# Tuning a minibinder against a DUF433 protein

The surface this binder covers combines helices with a stretch of strand and loop, and mixes charged side chains with hydrophobic ones. It belongs to a DUF433 domain-containing protein from Chloroflexota.

Target sequence: MKLEDYFDFLAPNDIRLKGHRIGVETILFDYLEQGLSAEEIALRYPTLSLEQIHATLAYYWRHQAEMDAYLQAAREHEERMIREQERHPSPAVRRLYQLIQHHAATAL

The starting design is a helical minibinder of 88 residues: SEEEKEESKKQILKAAIEALKERYDKKGEEEDKEDIKELEKLEKAVDAGDDDAASKLAKLFKEFYDAANRPDQVFVNFVRKKFEKVFR

Predicted starting complex, target first:
Amino acid sequence: MKLEDYFDFLAPNDIRLKGHRIGVETILFDYLEQGLSAEEIALRYPTLSLEQIHATLAYYWRHQAEMDAYLQAAREHEERMIREQERHPSPAVRRLYQLIQHHAATAL
Amino acid sequence: SEEEKEESKKQILKAAIEALKERYDKKGEEEDKEDIKELEKLEKAVDAGDDDAASKLAKLFKEFYDAANRPDQVFVNFVRKKFEKVFR
């Protein structure tokens, strides 16, 4: 069984664990940026096995240059989405922001 | 007051549910209809004073994350992070 058999390569910027809609960047951000162990990641995503998580980590290190570019593109997408929500919040998102701000002001 | 604090938390919980519903409704995807029904069921539980509603929503974030396409996963995590600041 090849390491690549753990994933679905849907597009150059869309690699997911086979059988899941979870993108590999979800696991890799937790591991690389937040410093979580594979076991801690498994607790966050109980539908994933430790085998699947370790396969993702192994794939990252085997293809580090390509995966670093993949992760940068994913990070930029997330940043664009956040900027869009903050600049032009939808009615429900605006309401959520307002309520959270109000809650902080009324907490004792 | 504790009454104001609890009412504020209830409103935030409903707003988080509405933010998810708004996203899925705007997409108009057939596959999202069951998720919208689940959110509406939870919204009714909040109105009824269900003490477990916040825990149920936390569980739904994980289920929706697993089921969502890439753009929706980012949005679900955005809402989840705001929710967790209040309901730790």

Every structure and binding outcome here comes from computation, not experiment. Each variant is built on the running best and compared with it. Substitutions always refer to the binder.

## A16R

Ala16, in the binder's first helix, has no assignable contacts because the starting design cannot be placed reliably on the target. Versus that design, A16R is probably the weaker binder. Its placement is also uncertain, so no contact explains the result, and Ala16 stays.

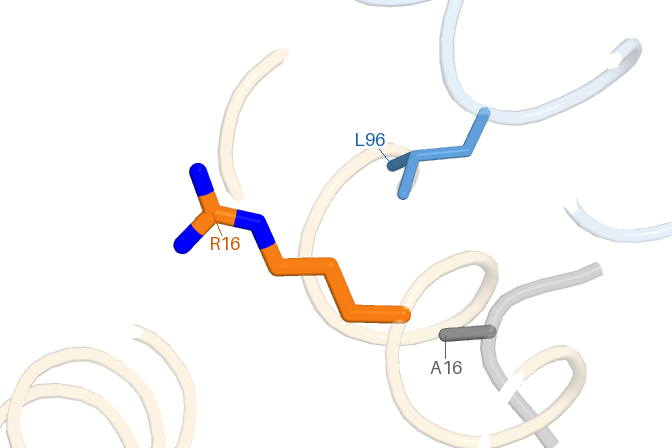
A16R near target Leu96, with the old side chain in gray, the new one in orange and target residues in blue. Only one of the repeated predictions is pictured each time, with dashes for its possible hydrogen bonds; the text counts only contacts that most of the models share.

## V74I

Val74, in the fourth helix, likewise has no known partner. In silico, V74I should raise affinity for the target. The complex now settles, with Ile74 against target Met81, plausibly because the extra carbon extends hydrophobic contact. This becomes the running best.

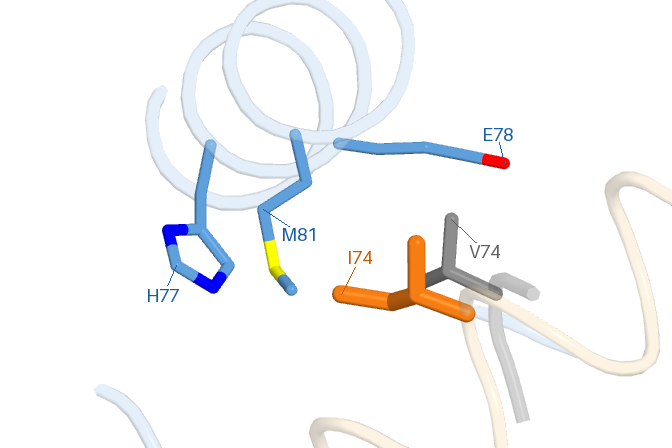
V74I beside target His77, Glu78 and Met81.

## A67Q

Ala67, in the third helix, only grazes target Arg21. Here is the prediction for A67Q: binding is sharply up. Gln67 lies against Arg21 and hydrogen-bonds to it, which a methyl group cannot do. Binder Arg70 also gains a salt bridge to target Glu78, and binder Gln73 a hydrogen bond to target Thr26, suggesting better seating overall. Gln67 is carried forward.

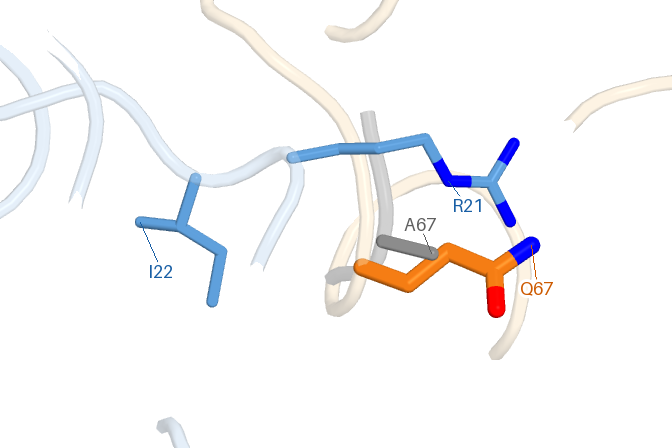
A67Q with target Arg21 and Ile22, the old binder superimposed on the new pose.

## K5E/D66N

Lys5, in the first helix, brushes target His103 and Thr106, while Asp66, in the third, brushes target Ile22, Arg44 and Tyr45. Relative to the running best, predicted binding improves. Glu5 rests on His103, and Asn66 hydrogen-bonds to the Arg44 backbone, perhaps because an amide can donate a hydrogen where a carboxylate cannot. Either substitution could be responsible, and both are kept.

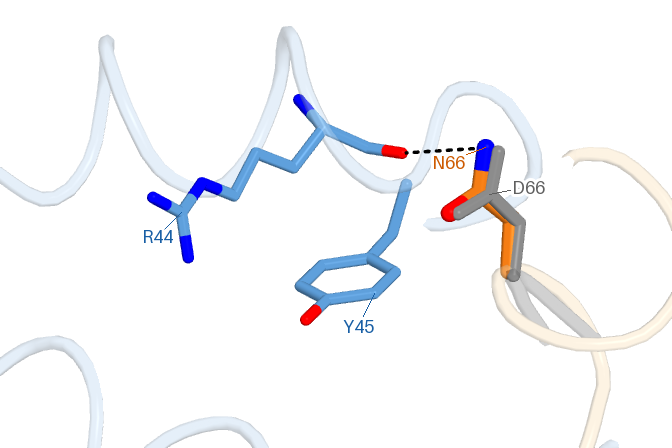
D66N beside target Arg44 and Tyr45.

## N69D

Asn69, in the loop before the fourth helix, shares a backbone-to-backbone hydrogen bond with target Arg21. Versus the running best, N69D is probably the weaker binder, and it is dropped. Asp69 only skims target Arg16 and Arg21, and binder Asp32 and Asp35 lose their salt bridges to Arg21. Another acid may disturb an arginine that already has partners.

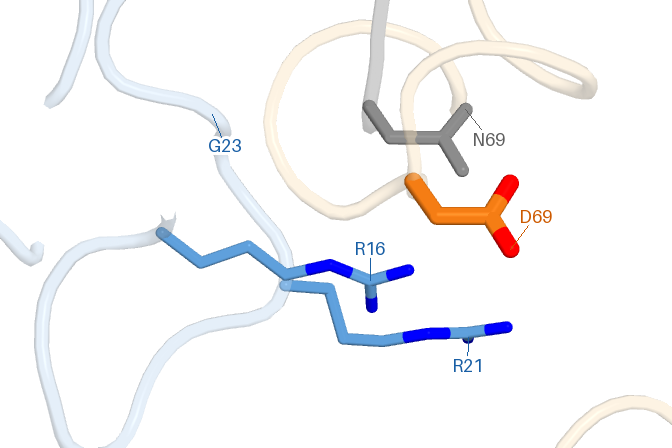
N69D among target Arg16, Arg21 and Gly23.

## A15G

Ala15, in the first helix, sits against target Leu96. In silico, A15G should not appreciably alter affinity. Gly15 makes only faint contact with target Leu96 and Leu99, and binder Asn66 loses its hydrogen bond, so neither that bond nor the methyl group seems essential. Ala15 remains.

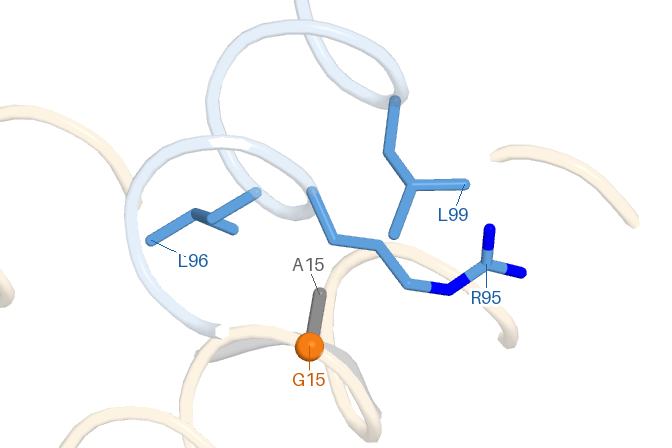
A15G facing target Arg95, Leu96 and Leu99.

## A68Q

Loop residue Ala68 lightly touches target Arg21 and Ile22. The computed call for A68Q is that binding is far down. Gln68 hydrogen-bonds to Arg21, but binder Gln67 stops lying against that arginine and binder Asn66 loses its bond. The larger side chain may displace its neighbors, and it is not adopted.

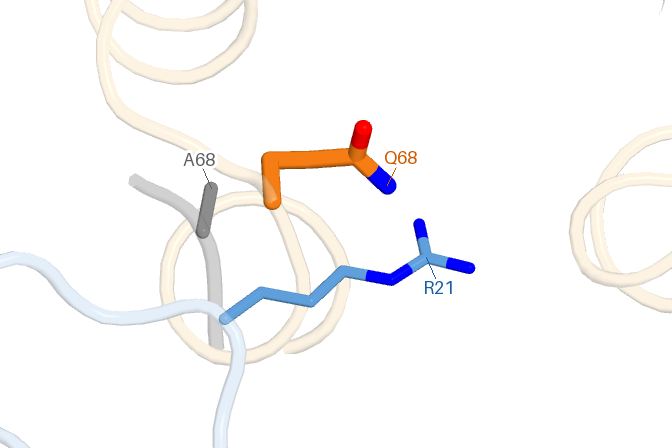
A68Q next to target Arg21.

## Q73L/K82E

In the fourth helix, Gln73 touches and hydrogen-bonds to target Thr26, and Lys82 lies along target Tyr97 and Ile100. With this pair, modelled binding deteriorates markedly, so the running best stands. Both new residues keep their neighbors, but leucine cannot make the hydrogen bond, and binder Arg70 swaps target Glu78 for Glu25. The lost bond, the charge reversal or both may be to blame.

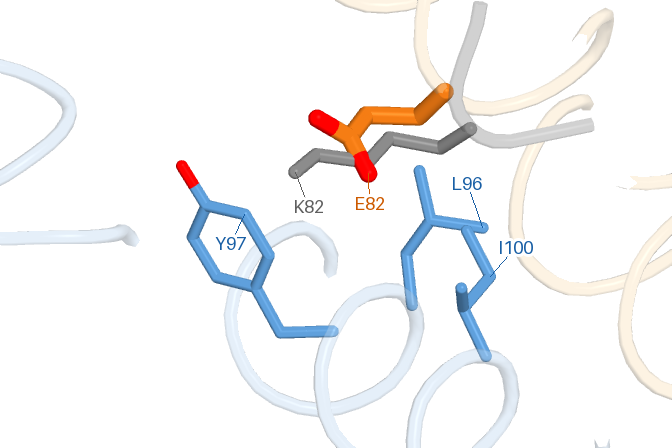
K82E near target Leu96, Tyr97 and Ile100.

## A15S

Ala15 again starts against target Leu96. Versus the running best, A15S is probably an equally good binder, and alanine is retained. Ser15 preserves the contact and adds a hydrogen bond to the Leu96 backbone. As with glycine, the position appears indifferent among small residues.

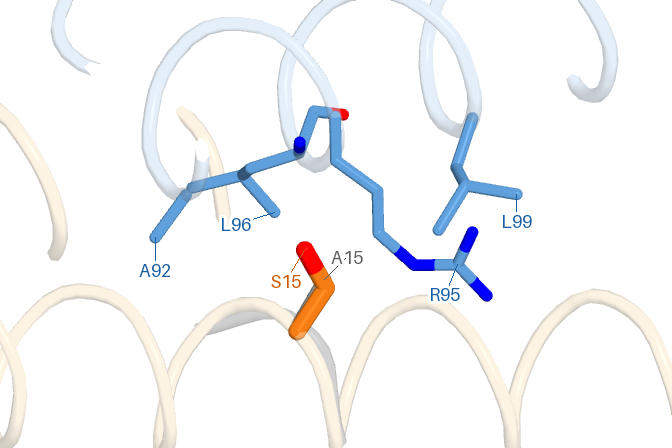
A15S with target Ala92, Arg95, Leu96 and Leu99.

## E22I/N69Y

Glu22, in the first helix, hydrogen-bonds to target Ser90 and the backbone of Ala92, while Asn69 holds the backbone of target Arg21. In silico, this pair should greatly lower affinity, and it is discarded. The binder can no longer be placed reliably. Isoleucine cannot replace the glutamate's bonds and tyrosine may crowd the loop, but their effects cannot be separated.

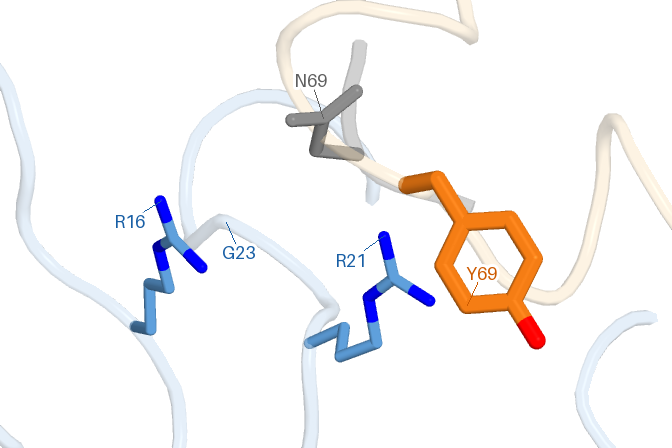
N69Y near target Arg16, Arg21 and Gly23.

## D32E/V79F

Asp32, in the second helix, forms a salt bridge with target Arg21, and Val79, in the fourth, just reaches target Leu96. Here the prediction is that binding is steeply down. Glu32 keeps the bridge and Phe79 meets target Val93, Leu96 and Tyr97, yet binder Glu22 and Asn66 lose their bonds to the target backbone. Added bulk at either site may shift the fit. Neither substitution is kept.

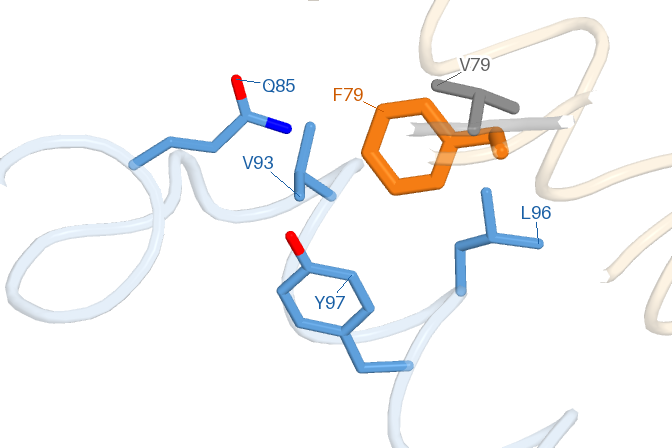
V79F among target Gln85, Val93, Leu96 and Tyr97.

## Q67K/I74T

Gln67 hydrogen-bonds to target Arg21, and Ile74 nestles against target Glu78, Met81 and Ile82. Relative to the running best, predicted binding deteriorates badly, so both originals stay. Lys67 brings a positive charge close to Arg21. Thr74 keeps its neighbors and hydrogen-bonds to Glu78, but is less hydrophobic. Repulsion, poorer packing or both could explain the drop.

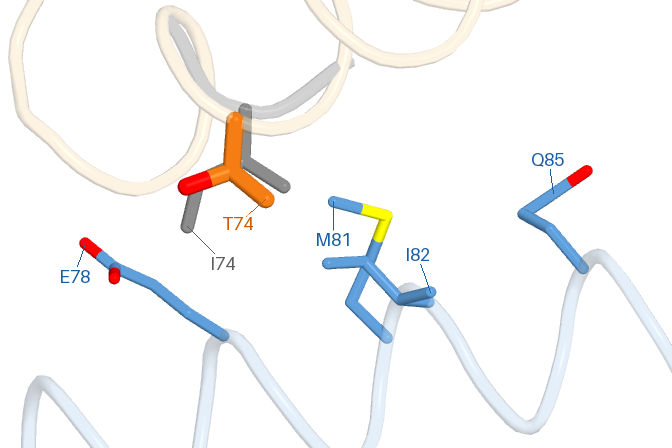
I74T against target Glu78, Met81, Ile82 and Gln85.

## F75N

Phe75, in the fourth helix, covers target Gln85 and Val93. Versus the running best, F75N is probably much the weaker binder, and it is set aside. The binder shifts, Asn75 meets target Ile82 instead, and binder Lys62 ends up near the like-charged target Arg44. The ring seems to be a hydrophobic anchor that a small amide cannot replace.

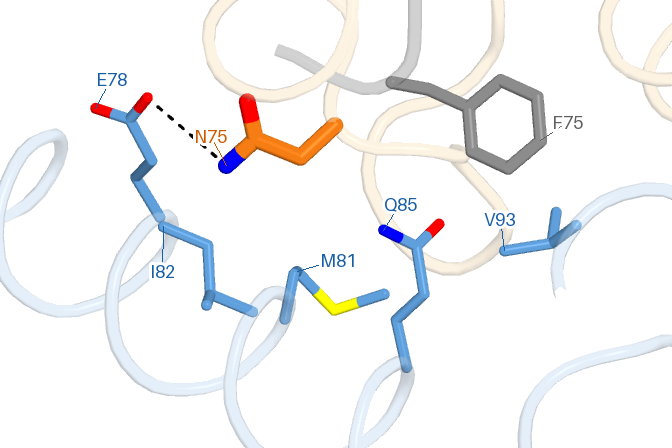
F75N with target Glu78, Met81, Ile82, Gln85 and Val93.

## A68G/F78I

Ala68 skims target Arg21 and Ile22, and Phe78, in the fourth helix, leans on target Gln85 and Val93. In silico, the pair should lower affinity substantially, leaving the running best unchanged. Gly68 has no lasting target contact, and Ile78 retains only Gln85. A looser loop or the smaller hydrophobic side chain could be the cause.

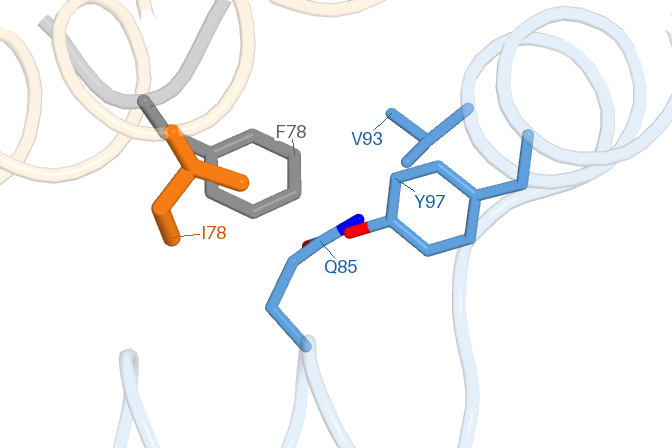
F78I near target Gln85, Val93 and Tyr97.

## N66Q/F78I

Asn66 hydrogen-bonds to the backbone of target Arg44, and Phe78 again contacts target Gln85 and Val93. The computed call is that binding is up, and both substitutions are carried forward. Gln66 keeps the bond, Ile78 fits against target Ile82 and Gln85, and binder Pro71 reaches target His77. The credit cannot be divided, but isoleucine is evidently tolerated, which casts suspicion on Gly68 in the previous variant.

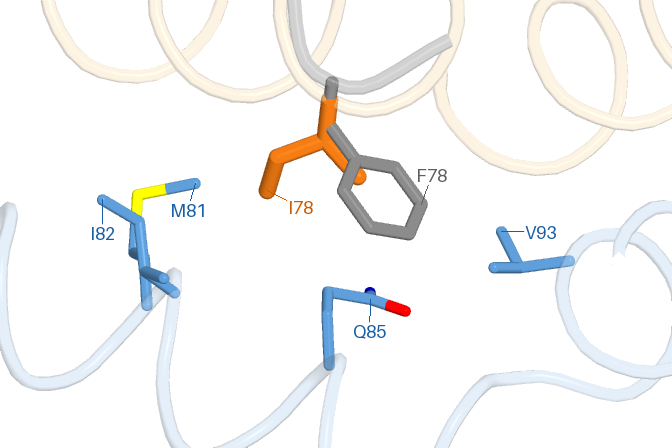
F78I among target Met81, Ile82, Gln85 and Val93.

## E22Y/N69E

Glu22 hydrogen-bonds to target Ser90 and Ala92, and Asn69 touches target Arg16 while bonding to the Arg21 backbone. With this pair, expected binding deteriorates severely, and neither is adopted. Tyr22 and Glu69 still touch the target but lose those hydrogen bonds. Salt bridges from binder Glu31 to Arg16 and binder Asp35 to Arg21 also disappear. Mere contact seems a poor replacement for this polar network.

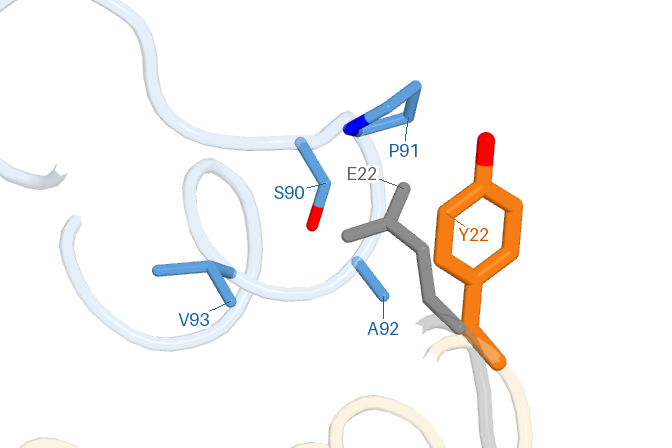
E22Y beside target Ser90, Pro91, Ala92 and Val93.

## Q73S

Gln73 rests on and hydrogen-bonds to target Thr26. Versus the running best, Q73S is probably a far weaker binder, so glutamine stays. Ser73 makes no stable contact, and binder Asn69 and Arg70 lose their links to target Arg21 and Glu78. Serine is polar but apparently too short.

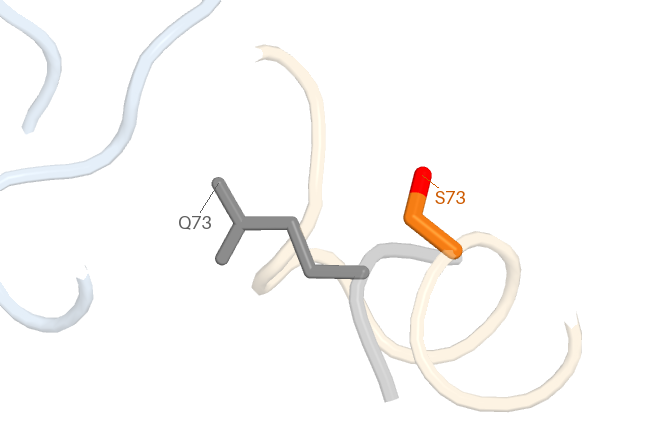
Q73S, with the old binder superimposed on the new pose and no target residue near enough to draw.

## S8A/I74V

Ser8, in the first helix, hydrogen-bonds to target His103, and Ile74 contacts target Glu78 and Met81. In silico, the pair should leave affinity about the same, and the running best stands. Ala8 hardly reaches His103, but binder Glu5 now hydrogen-bonds to it, perhaps compensating. Val74 keeps both contacts, so isoleucine's early advantage may depend on the surrounding design.

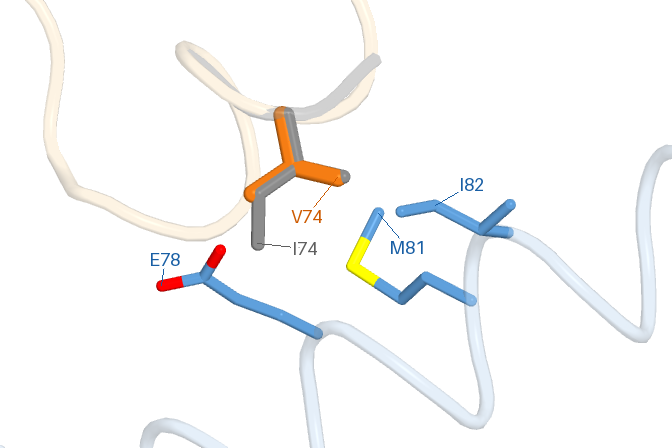
I74V against target Glu78, Met81 and Ile82.

## What this target wants

The overall best carries K5E/D66Q/A67Q/V74I/F78I. It has a confidently modelled interface and is predicted to bind far better than the start.

Final sequence: SEEEEEESKKQILKAAIEALKERYDKKGEEEDKEDIKELEKLEKAVDAGDDDAASKLAKLFKEFYQQANRPDQIFVNIVRKKFEKVFR

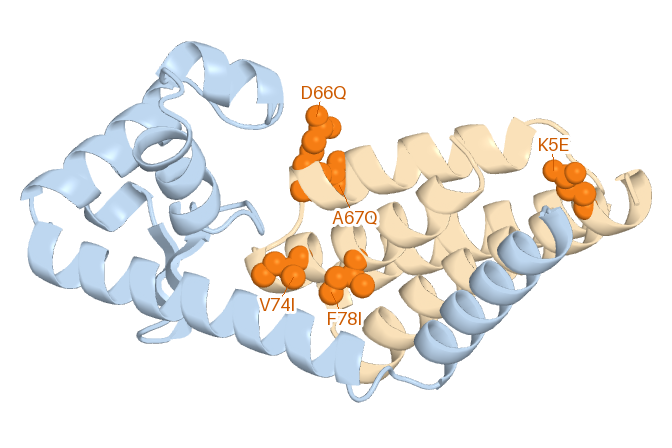
The final complex, with the target in pale blue, the binder in pale orange and side chains that differ from the start as orange spheres.

The predictions favor a hydrophobic center: binder Phe75 on target Val93, isoleucine or valine at 74 on target Met81, and a hydrophobic residue at 78 near target Ile82 and Gln85. Binder Ile12 and Lys82 extend the contact to target Ile100, while position 15 accepts small residues.

Around this center, they favor precisely placed polar groups. Binder Glu31, Asp32 and Asp35 pair with target Arg16 and Arg21, binder Arg70 with target Glu78, and binder Glu22 with target Ser90 and Ala92. Amides suit positions 66, 67, 69 and 73, with glutamine's length apparently needed to reach target Thr26 from 73. Position 68 does best as alanine.

The predictions argue against an acid at 69, a small polar residue at 73 or 75 and, less certainly, a positive charge beside target Arg21 or added bulk at 79. A new contact appears worthwhile only when the surrounding ones survive it.